Researcher: An aspartate on a loop, between a glycine and a phenylalanine, marks the site on our target, muconolactone delta-isomerase from Sphingomonadaceae. The binder is an antibody Fv, numbered sequentially along each chain.

Target: MDFMVEMEIGVPPDLDAETLADLTRRERERAVEIFEAGDFFQQVWVVPGQRSRIMICSAADAKELHETFQSLPAFPWCRFKVSPLIGQAPGAPICPVD

Starting design: VH: EVKLEESGGGLVQPGGSMKLSCAASGFTFSTYYMDWVRQSPEKGLEWVAEIRSRGSNYAIHYAESVKGRFTVSRDDSKSSVYLQMNSLRAEDTGIYYCSGGRFLYWGQGTLVTVSA VL: QVVLTQSPGIMSASPGEKVTITCSASSSVNTMYWFQQKPGTSPKLWIYSTDELRSGVPARFRGSGSGTSYSLTISRMEAEDAATYYCQQRSSYPITFGGGTKLEIK

Here is the predicted structure of the unmutated complex.
Amino acid sequence: MDFMVEMEIGVPPDLDAETLADLTRRERERAVEIFEAGDFFQQVWVVPGQRSRIMICSAADAKELHETFQSLPAFPWCRFKVSPLIGQAPGAPICPVD
Amino acid sequence: EVKLEESGGGLVQPGGSMKLSCAASGFTFSTYYMDWVRQSPEKGLEWVAEIRSRGSNYAIHYAESVKGRFTVSRDDSKSSVYLQMNSLRAEDTGIYYCSGGRFLYWGQGTLVTVSA
Amino acid sequence: QVVLTQSPGIMSASPGEKVTITCSASSSVNTMYWFQQKPGTSPKLWIYSTDELRSGVPARFRGSGSGTSYSLTISRMEAEDAATYYCQQRSSYPITFGGGTKLEIK
């Protein structure tokens, strides 16, 4: 299944520098692992001026999608809005009349 | 805990066939690329084959030395990957590792010996 | 096919010595990966994306390089670092490994 995902991140502003640096390192390592491991991340965009991402993700189902996001160290500070997607053949009407 | 477990290795005569299996658990198998890597004292680590995941249409790549003789496949419902080896040669002898997530996870290996 | 040539093939180092292992590619690659293997065990991803240490890898390890020239450095050799190290490229198929560098402790 394909999913469109909107993600925002907001870490606590009072994290000490050592804790924030460790979180950043672990997050980067896990993100690289997922990016390189296969095809979970189909496409990822930075949204200019925001601490957010728009993504197309592929997973077997919503449970696998959720578990993959849960594996990110920064997950507790992320908000995800997930839209499941159904493929449409080229040339099919955008607004079906009947 | 991630676990990869190879099986099906053993002794086989030149020209023979053998099928290796790898059972995976502890990770989201269906989105992970899976690879076979072999090791011998003469050649060290040698990549053999890769099968990609559903989002990449299960694309397959082989090392030139095994192309036409080996077939990699996967069954996502069983979290398993397979290597069918045909027309085996002495130089195919080695420890065969199953590896997942672009070499992030490795099994313990299974020994394949091709000897007359 | 990208051929990876590691140098040296075998080396020894005393505790506390700086160790450098090189990996030369026959054509330019974007990134290099390093694996550590001890006898009787499977390879372990040690350094990813050329210069990033995998979690649990001691800070004395460093990866560097670009294009056709890459290296793994240990700032101060320790007994537990004795192992065989392999470089790997996955920028193009076929995926290839270096021939390995066996690192021994004196």
């Amino acid at each position: 299944m394909d999913f469109m995902v909107e993600m925002e991140i907001g870490v606590p502003p009072d994290l000490d520098a050592e804790t924030l640096a460790d979180l950043t390192r672990r997050e980067r390592e896990r993100a690289v692992e997922i990016f390189e491991a296969g095809d979970f991340f189909q496409q990822v965009w930075v949204v200019p001026g925001q601490r957010s991402r728009i993504m197309i993700c592929s997973a077997a189902d919503a449970k696998e999608l959720h578990e993959t996001f849960q594996s990110l160290p920064a997950f507790p500070w992320c908000r995800f809005k997930v839209s499941p997607l159904i493929g449409q053949a080229p040339g099919a009407p955008i607004c079906p009349v009947d | 805990e991630v676990k990869l477990e190879e099986s099906g290795g053993g002794l086989v005569q030149p020209g023979g066939s053998m099928k290796l299996s790898c059972a995976a658990s502890g990770f989201t198998f269906s989105t992970y690329y899976m690879d076979w890597v072999r090791q011998s004292p003469e050649k060290g680590l040698e990549w053999v084959a890769e099968i990609r995941s559903r989002g990449s249409n299960y694309a397959i790549h082989y090392a030139e030395s095994v192309k036409g003789r080996f077939t990699v496949s996967r069954d996502d419902s069983k979290s398993s990957v397979y290597l069918q080896m045909n027309s085996l040669r002495a130089e195919d002898t080695g420890i065969y590792y199953c590896s997942g997530g672009r070499f992030l996870y490795w099994g313990q290996g299974t020994l394949v010996t091709v000897s007359a | 096919q990208v051929v990876l040539t590691q140098s040296p093939g075998i080396m020894s180092a005393s505790p506390g010595e700086k160790v450098t292992i090189t990996c030369s590619a026959s054509s330019s690659v974007n990134t290099m990966y390093w694996f550590q293997q001890k006898p009787g065990t499977s390879p372990k991803l040690w350094i990813y994306s050329t210069d990033e240490l995998r979690s649990g890898v001691p800070a004395r390890f460093r990866g560097s390089g670009s294009g056709t020239s890459y290296s793994l450095t240990i700032s101060r050799m320790e007994a537990e670092d004795a192992a065989t190290y392999y470089c790997q490229q996955r920028s193009s198929y076929p995926i290839t490994f270096g021939g390995g560098t066996k690192l021994e402790i004196k």

How does the antibody sit?

Modeller: The heavy-chain loops CDR-H1 and CDR-H2 gather around that aspartate, the target's Asp39. CDR-H3 and the light chain face a target helix bearing Glu29, Glu33 and Glu36. All structures and outcomes here are computed, and none has been confirmed by experiment. Each round is compared with the reference, the best design up to that point.

Researcher: Is phenylalanine in place of heavy-chain Tyr32, with arginine in place of light-chain Tyr48, an upgrade?

Modeller: Yes, a predicted upgrade, and this becomes the reference. In CDR-H1, Phe32 packs against the target's Ala37 as the tyrosine does. In the light-chain framework, Tyr48 rests on the target's Glu29 and Val32, whereas Arg48 forms salt bridges with Glu29, Glu33 and Glu36. Light-chain Glu52 loses its salt bridge to the target's Arg28, and light-chain Ser55 a hydrogen bond to Glu29. A positive charge plausibly suits this acidic helix, though the two mutations are not separated.

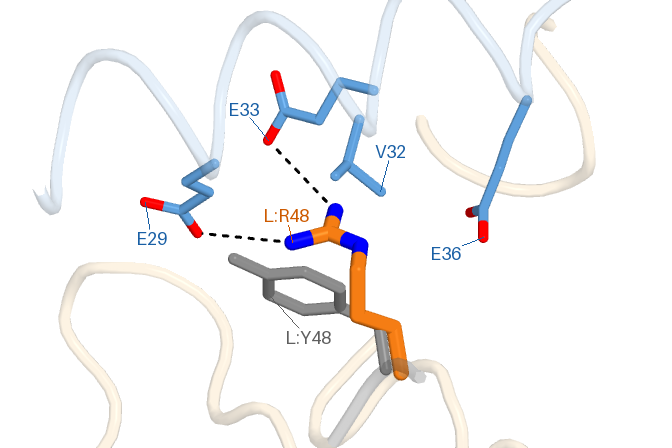
Arginine in place of light-chain Tyr48, with the old side chain gray, the new one orange and target residues Glu29, Val32, Glu33 and Glu36 blue. Dashes in these pictures mark polar contacts in a single prediction; the text goes by what most predictions agree on, which may be fewer bonds.

Researcher: Good or bad for binding: valine in place of heavy-chain Leu104, with threonine in place of light-chain Ser49?

Modeller: Very bad, by prediction. In the reference, Leu104 of CDR-H3 leans on the target's Glu33, and Ser49 of CDR-L2 hydrogen-bonds to Glu36. The variant has no reliable pose to inspect. Both replacements branch close to the backbone and may fit poorly, but either could be responsible.

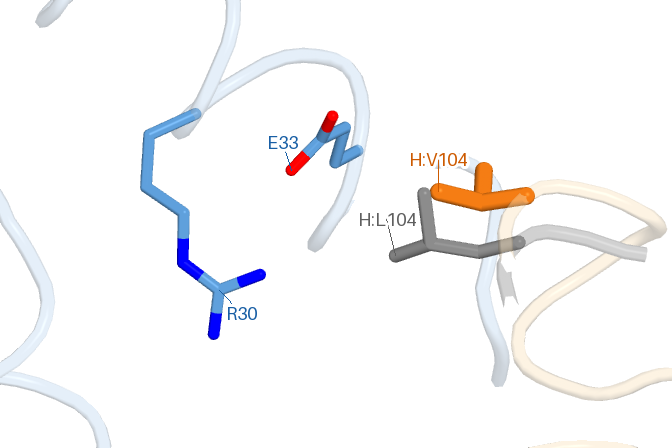
Valine in place of heavy-chain Leu104, near target Arg30 and Glu33.

Researcher: Estimate the effect of methionine in place of heavy-chain Arg102, with glutamine in place of light-chain Arg54.

Modeller: It likely impairs binding severely. Arg102 in CDR-H3 packs against the target's Glu36, while Arg54 in CDR-L2 only grazes Glu29. With both replaced, the antibody cannot be placed with confidence. Removing positive charge beside an acidic helix is a plausible cause.

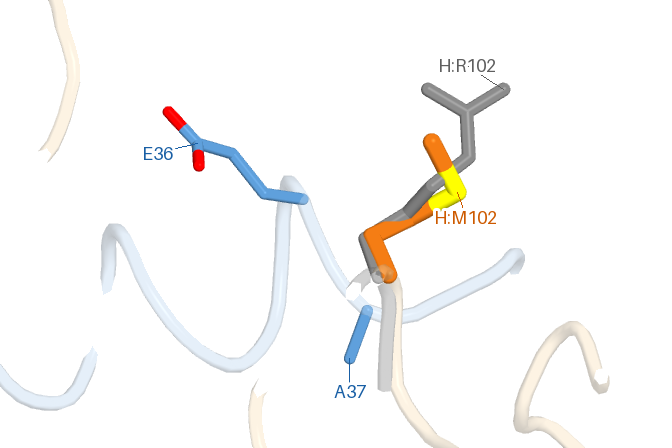
Methionine in place of heavy-chain Arg102, near target Glu36 and Ala37.

Researcher: Is serine in place of both heavy-chain Gly101 and light-chain Arg54 an upgrade?

Modeller: No, a large predicted downgrade. Gly101 in CDR-H3 just brushes the target's Ala37, as Arg54 does Glu29, and the variant's pose is uncertain. Such faint contacts explain little. The added side chain or the lost charge could be the trouble.

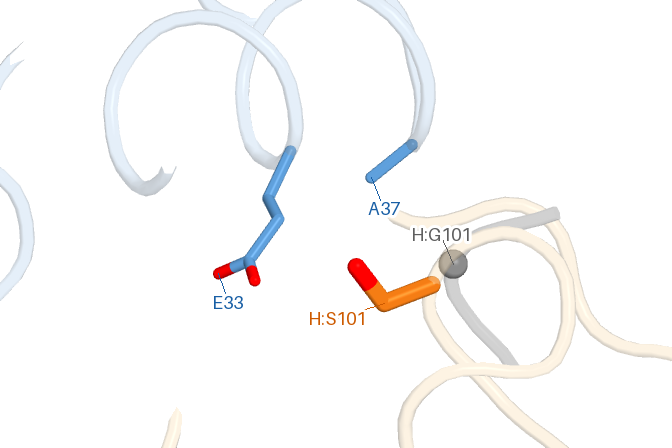
Serine in place of heavy-chain Gly101, near target Glu33 and Ala37.

Researcher: Good or bad: serine in place of heavy-chain Thr31?

Modeller: Neither, as modelled, so the reference keeps threonine. Both residues pack on the target's Phe40 and make a backbone-to-backbone hydrogen bond with Asp39, so the methyl group seems dispensable. Heavy-chain Ser30 gains a hydrogen bond to the backbone of the target's Ala60, and heavy-chain Arg54 reaches Met1 and Asp2, without a clear benefit.

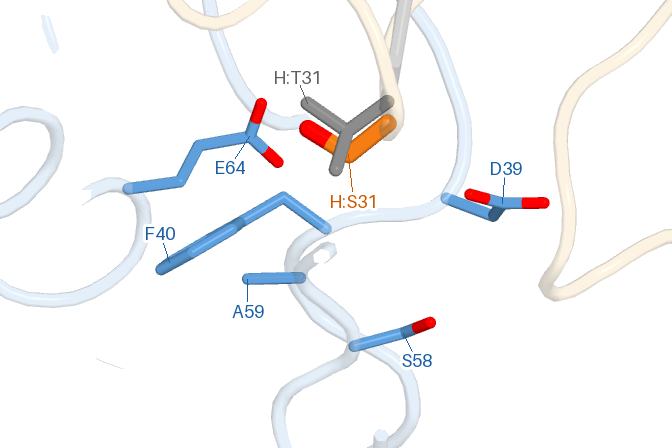
Serine in place of heavy-chain Thr31, near target Asp39 and Phe40.

Researcher: What is your estimate for tyrosine in place of heavy-chain Ser30?

Modeller: It likely impairs binding greatly. Ser30 in CDR-H1 hydrogen-bonds to the target's Glu64, and tyrosine leaves no trustworthy pose. Its hydroxyl sits at the far end of a bulky ring, so it probably cannot stand in for serine's.

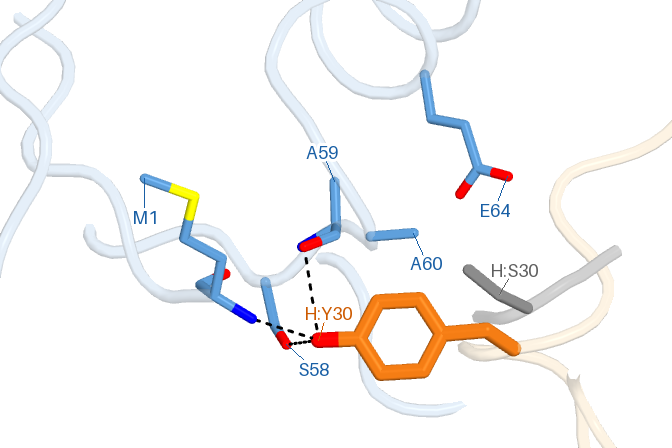
Tyrosine in place of heavy-chain Ser30, near target Ala59, Ala60 and Glu64.

Researcher: Is asparagine in place of heavy-chain Thr31, with tyrosine back in place of light-chain Arg48, an upgrade?

Modeller: No, a steep downgrade in the prediction, with no dependable pose. Thr31 lies against the target's Asp39 and Phe40, and Arg48 pairs with the helix glutamates. Tyrosine cannot make those salt bridges, which is a reasonable suspect, though asparagine may contribute.

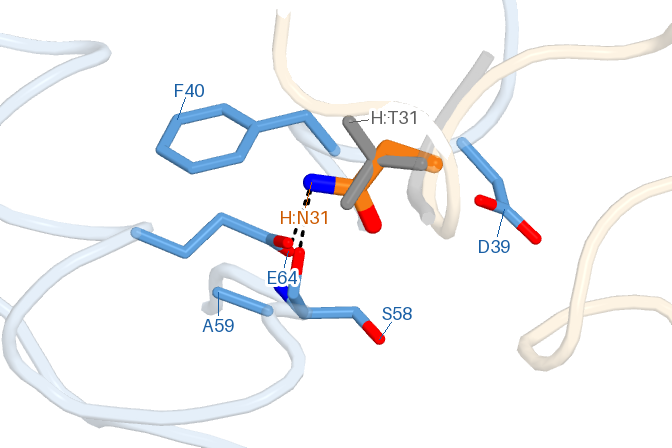
Asparagine in place of heavy-chain Thr31, near target Asp39, Phe40 and Glu64.

Researcher: Good or bad: aspartate in place of heavy-chain Gly101?

Modeller: Predicted to be very bad. Glycine's light touch on the target's Ala37 gives way to an unresolved pose. There may be no room for a side chain here, and a negative charge near the target's Glu33 could add repulsion.

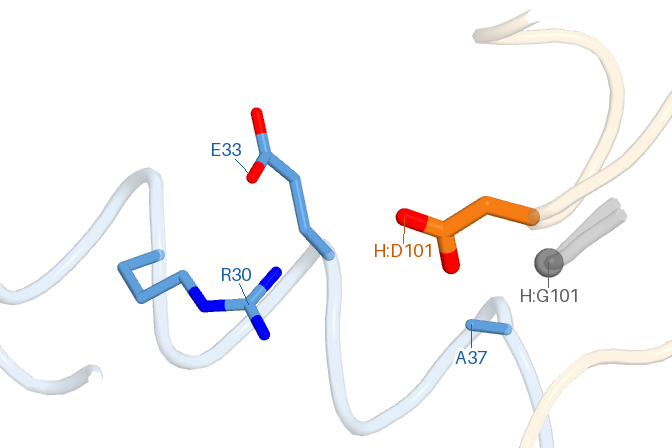
Aspartate in place of heavy-chain Gly101, near target Arg30, Glu33 and Ala37.

Researcher: Estimate the effect of asparagine in place of heavy-chain Thr31, with arginine in place of light-chain Ser49.

Modeller: It likely impairs binding. Asn31 keeps threonine's contacts and adds hydrogen bonds to the target's Glu64 and the backbone of Ser58. Arg49, however, gives up serine's hydrogen bond to Glu36, packs on Val32 and comes close to the target's Arg28, a like charge. Light-chain Arg48 also loses Glu36. Those costs may outweigh the gains, which include light-chain Glu52 pairing with Arg28 again, but neither mutation is isolated.

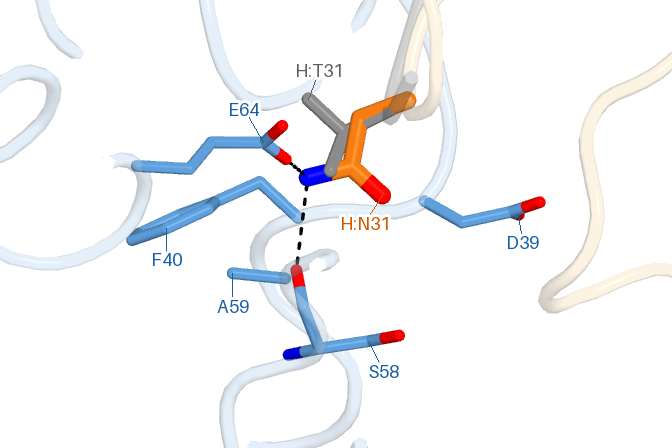
Asparagine in place of heavy-chain Thr31, near target Asp39, Phe40, Ser58 and Glu64.

Researcher: Is lysine in place of heavy-chain Ser53 an upgrade?

Modeller: No, a major computed downgrade. Ser53 in CDR-H2 hydrogen-bonds to the target's Asp39, and with lysine no convincing pose emerges. Although the charges are complementary, lysine is probably too long for a spot that a short hydroxyl fills.

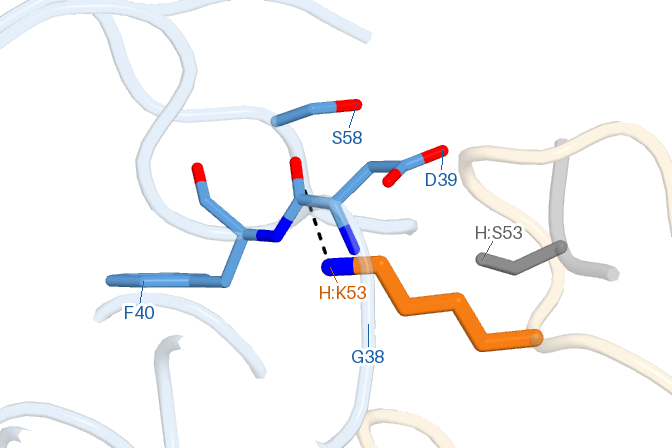
Lysine in place of heavy-chain Ser53, near target Gly38, Asp39 and Phe40.

Researcher: Good or bad: alanine in place of heavy-chain Gly101?

Modeller: Very bad, the prediction says. Alanine packs on the target's Ala37, which glycine hardly reaches, and light-chain Glu52 regains its salt bridge to Arg28, so the contacts do not explain the drop. Since designs with serine and aspartate also fare badly, I infer that the loop needs glycine's small size or backbone freedom.

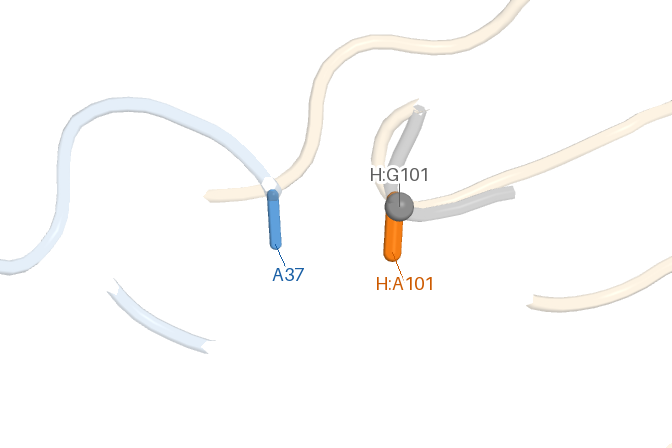
Alanine in place of heavy-chain Gly101, beside target Ala37.

Researcher: Your estimate for glycine in place of heavy-chain Ser56?

Modeller: It likely impairs binding. Ser56 in CDR-H2 hydrogen-bonds to the target's Asp39 through both backbone and side chain, and glycine keeps only the backbone bond. Heavy-chain Tyr33 gains a bond to Asp39, but heavy-chain Gly55 loses its own, and light-chain Arg48 lets go of Glu36. The hydroxyl probably helps hold the loop around the aspartate.

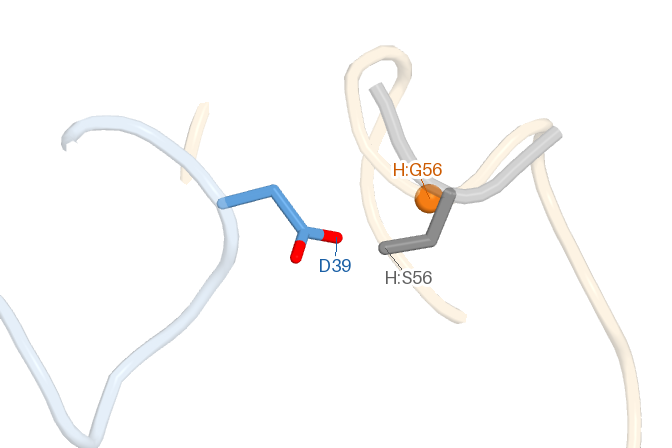
Glycine in place of heavy-chain Ser56, beside target Asp39.

Researcher: Is isoleucine in place of heavy-chain Gly55 an upgrade?

Modeller: Yes, an upgrade by prediction, and it joins the reference. Glycine offers a backbone hydrogen bond to the target's Asp39, whereas isoleucine packs against Asp39 and Ser58. Heavy-chain Ser56 loses its backbone bond to Asp39, while heavy-chain Tyr33 gains a hydrogen bond there. Covering more surface seems to repay the lost backbone bonds.

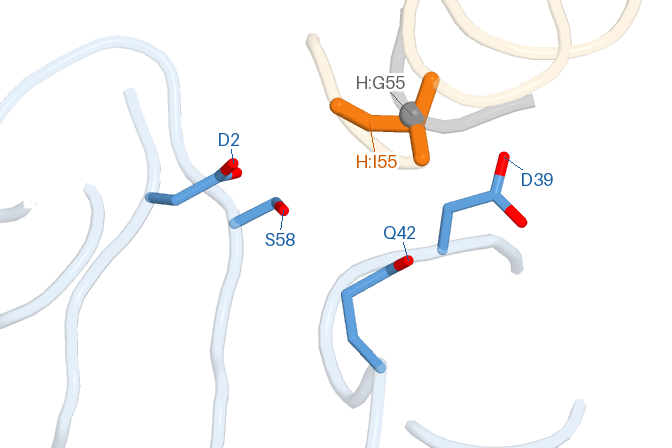
Isoleucine in place of heavy-chain Gly55, near target Asp39, Gln42 and Ser58.

Researcher: Good or bad: phenylalanine in place of heavy-chain Leu104?

Modeller: Very bad, as computed. Leucine packs against the target's Glu33, and the aromatic variant finds no credible pose. Given the earlier round with valine, this position may need leucine's particular shape, although valine comes with a second mutation.

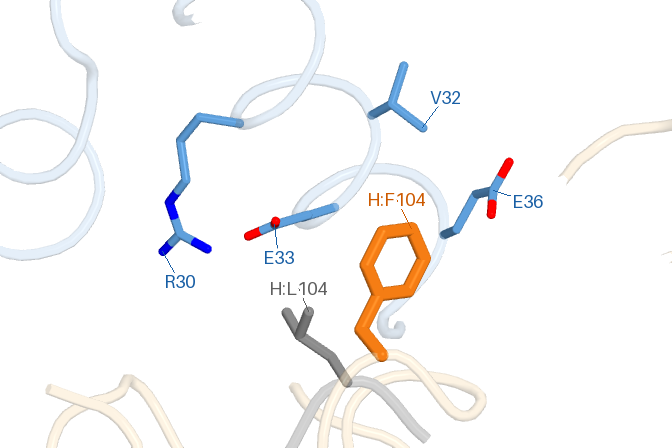
Phenylalanine in place of heavy-chain Leu104, near target Arg30, Val32, Glu33 and Glu36.

Researcher: Estimate the effect of glycine in place of heavy-chain Thr31, with asparagine in place of heavy-chain Ile55.

Modeller: It likely impairs binding sharply. Gly31 keeps the backbone bond to the target's Asp39 but no longer packs on Phe40. Asn55 still touches Asp39 and trades Ser58 for packing and a hydrogen bond with Gln42. Heavy-chain Thr28, Ser30 and Arg54 pick up the target's Phe40, Ala60 and Asp2, respectively. A looser CDR-H1 or the loss of isoleucine's nonpolar bulk may outweigh all this, and I cannot say which.

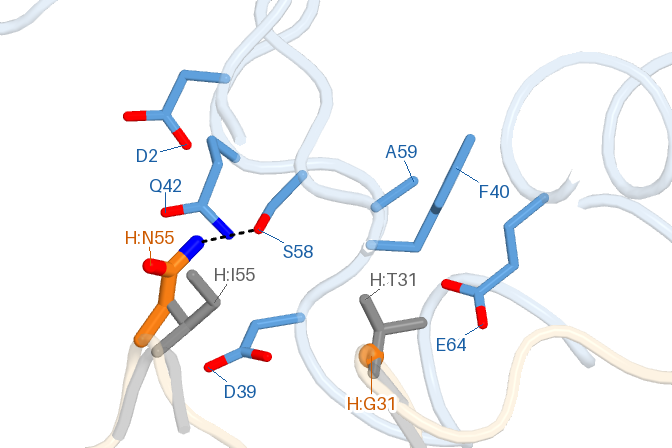
Glycine in place of heavy-chain Thr31 and asparagine in place of heavy-chain Ile55, near target Asp39, Phe40, Gln42 and Ser58.

Researcher: Is proline in place of heavy-chain Thr28, with serine in place of heavy-chain Thr31, an upgrade?

Modeller: Yes, a modelled upgrade, and both enter the reference. Pro28 keeps threonine's packing on the target's Glu64 and Thr68 but drops its hydrogen bond to Thr68. Ser31 preserves the contacts with Asp39 and Phe40. Nearby, heavy-chain Phe29 gains a backbone bond to Glu64, Ser30 packs on Ala60, and Phe32 reaches Ile34. Proline may steady CDR-H1 in a closer fit. Serine alone is neutral on an earlier reference, which points toward proline without ruling out a joint effect.

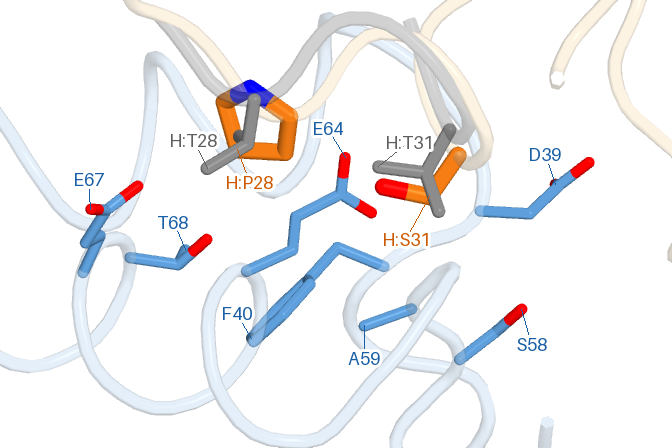
Proline in place of heavy-chain Thr28 and serine in place of heavy-chain Thr31, near target Asp39, Phe40, Glu64 and Thr68.

Researcher: Which design is best overall?

Modeller: That one, with heavy-chain Pro28, Ser31, Phe32 and Ile55 and light-chain Arg48. It is predicted to bind far better than the start, with a confidently modelled interface.

Final design: VH: EVKLEESGGGLVQPGGSMKLSCAASGFPFSSFYMDWVRQSPEKGLEWVAEIRSRISNYAIHYAESVKGRFTVSRDDSKSSVYLQMNSLRAEDTGIYYCSGGRFLYWGQGTLVTVSA VL: QVVLTQSPGIMSASPGEKVTITCSASSSVNTMYWFQQKPGTSPKLWIRSTDELRSGVPARFRGSGSGTSYSLTISRMEAEDAATYYCQQRSSYPITFGGGTKLEIK

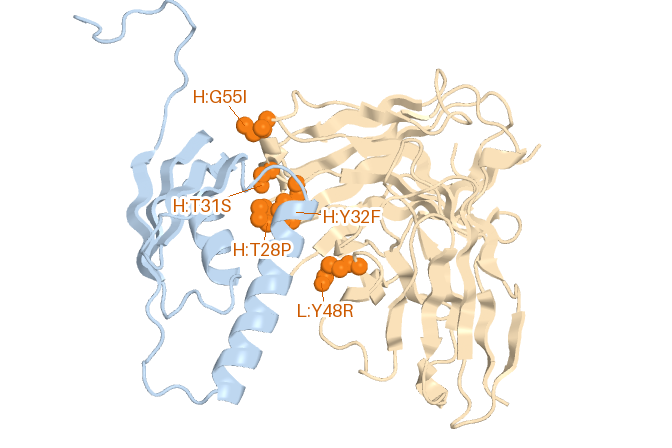
The final complex, with the target pale blue, the binder pale orange and side chains that differ from the start as orange spheres.

Researcher: What does this target want from a binder?

Modeller: Around the target's Asp39, the predictions favor short hydroxyl side chains at heavy-chain 53 and 56, nonpolar bulk at 55, and backbone hydrogen bonds from 31 and 33 to Asp39 and Ala37. Along CDR-H1, they favor proline at 28 and serine at 30 against the target's Glu64, serine or threonine at 31 against Phe40, and an aromatic ring at 32 against Ala37.

At the acidic helix, they favor arginine at light-chain 48, serine at light-chain 49 and leucine at heavy-chain 104. Heavy-chain Arg102 and light-chain Arg54 look worth keeping too, though they are only changed in paired mutations.

They argue against any side chain at heavy-chain 101, large ones at heavy-chain 30 or 53, an aromatic ring at heavy-chain 104, and probably positive charge near the target's Arg28. Charge appears to help only where the side chain also fits.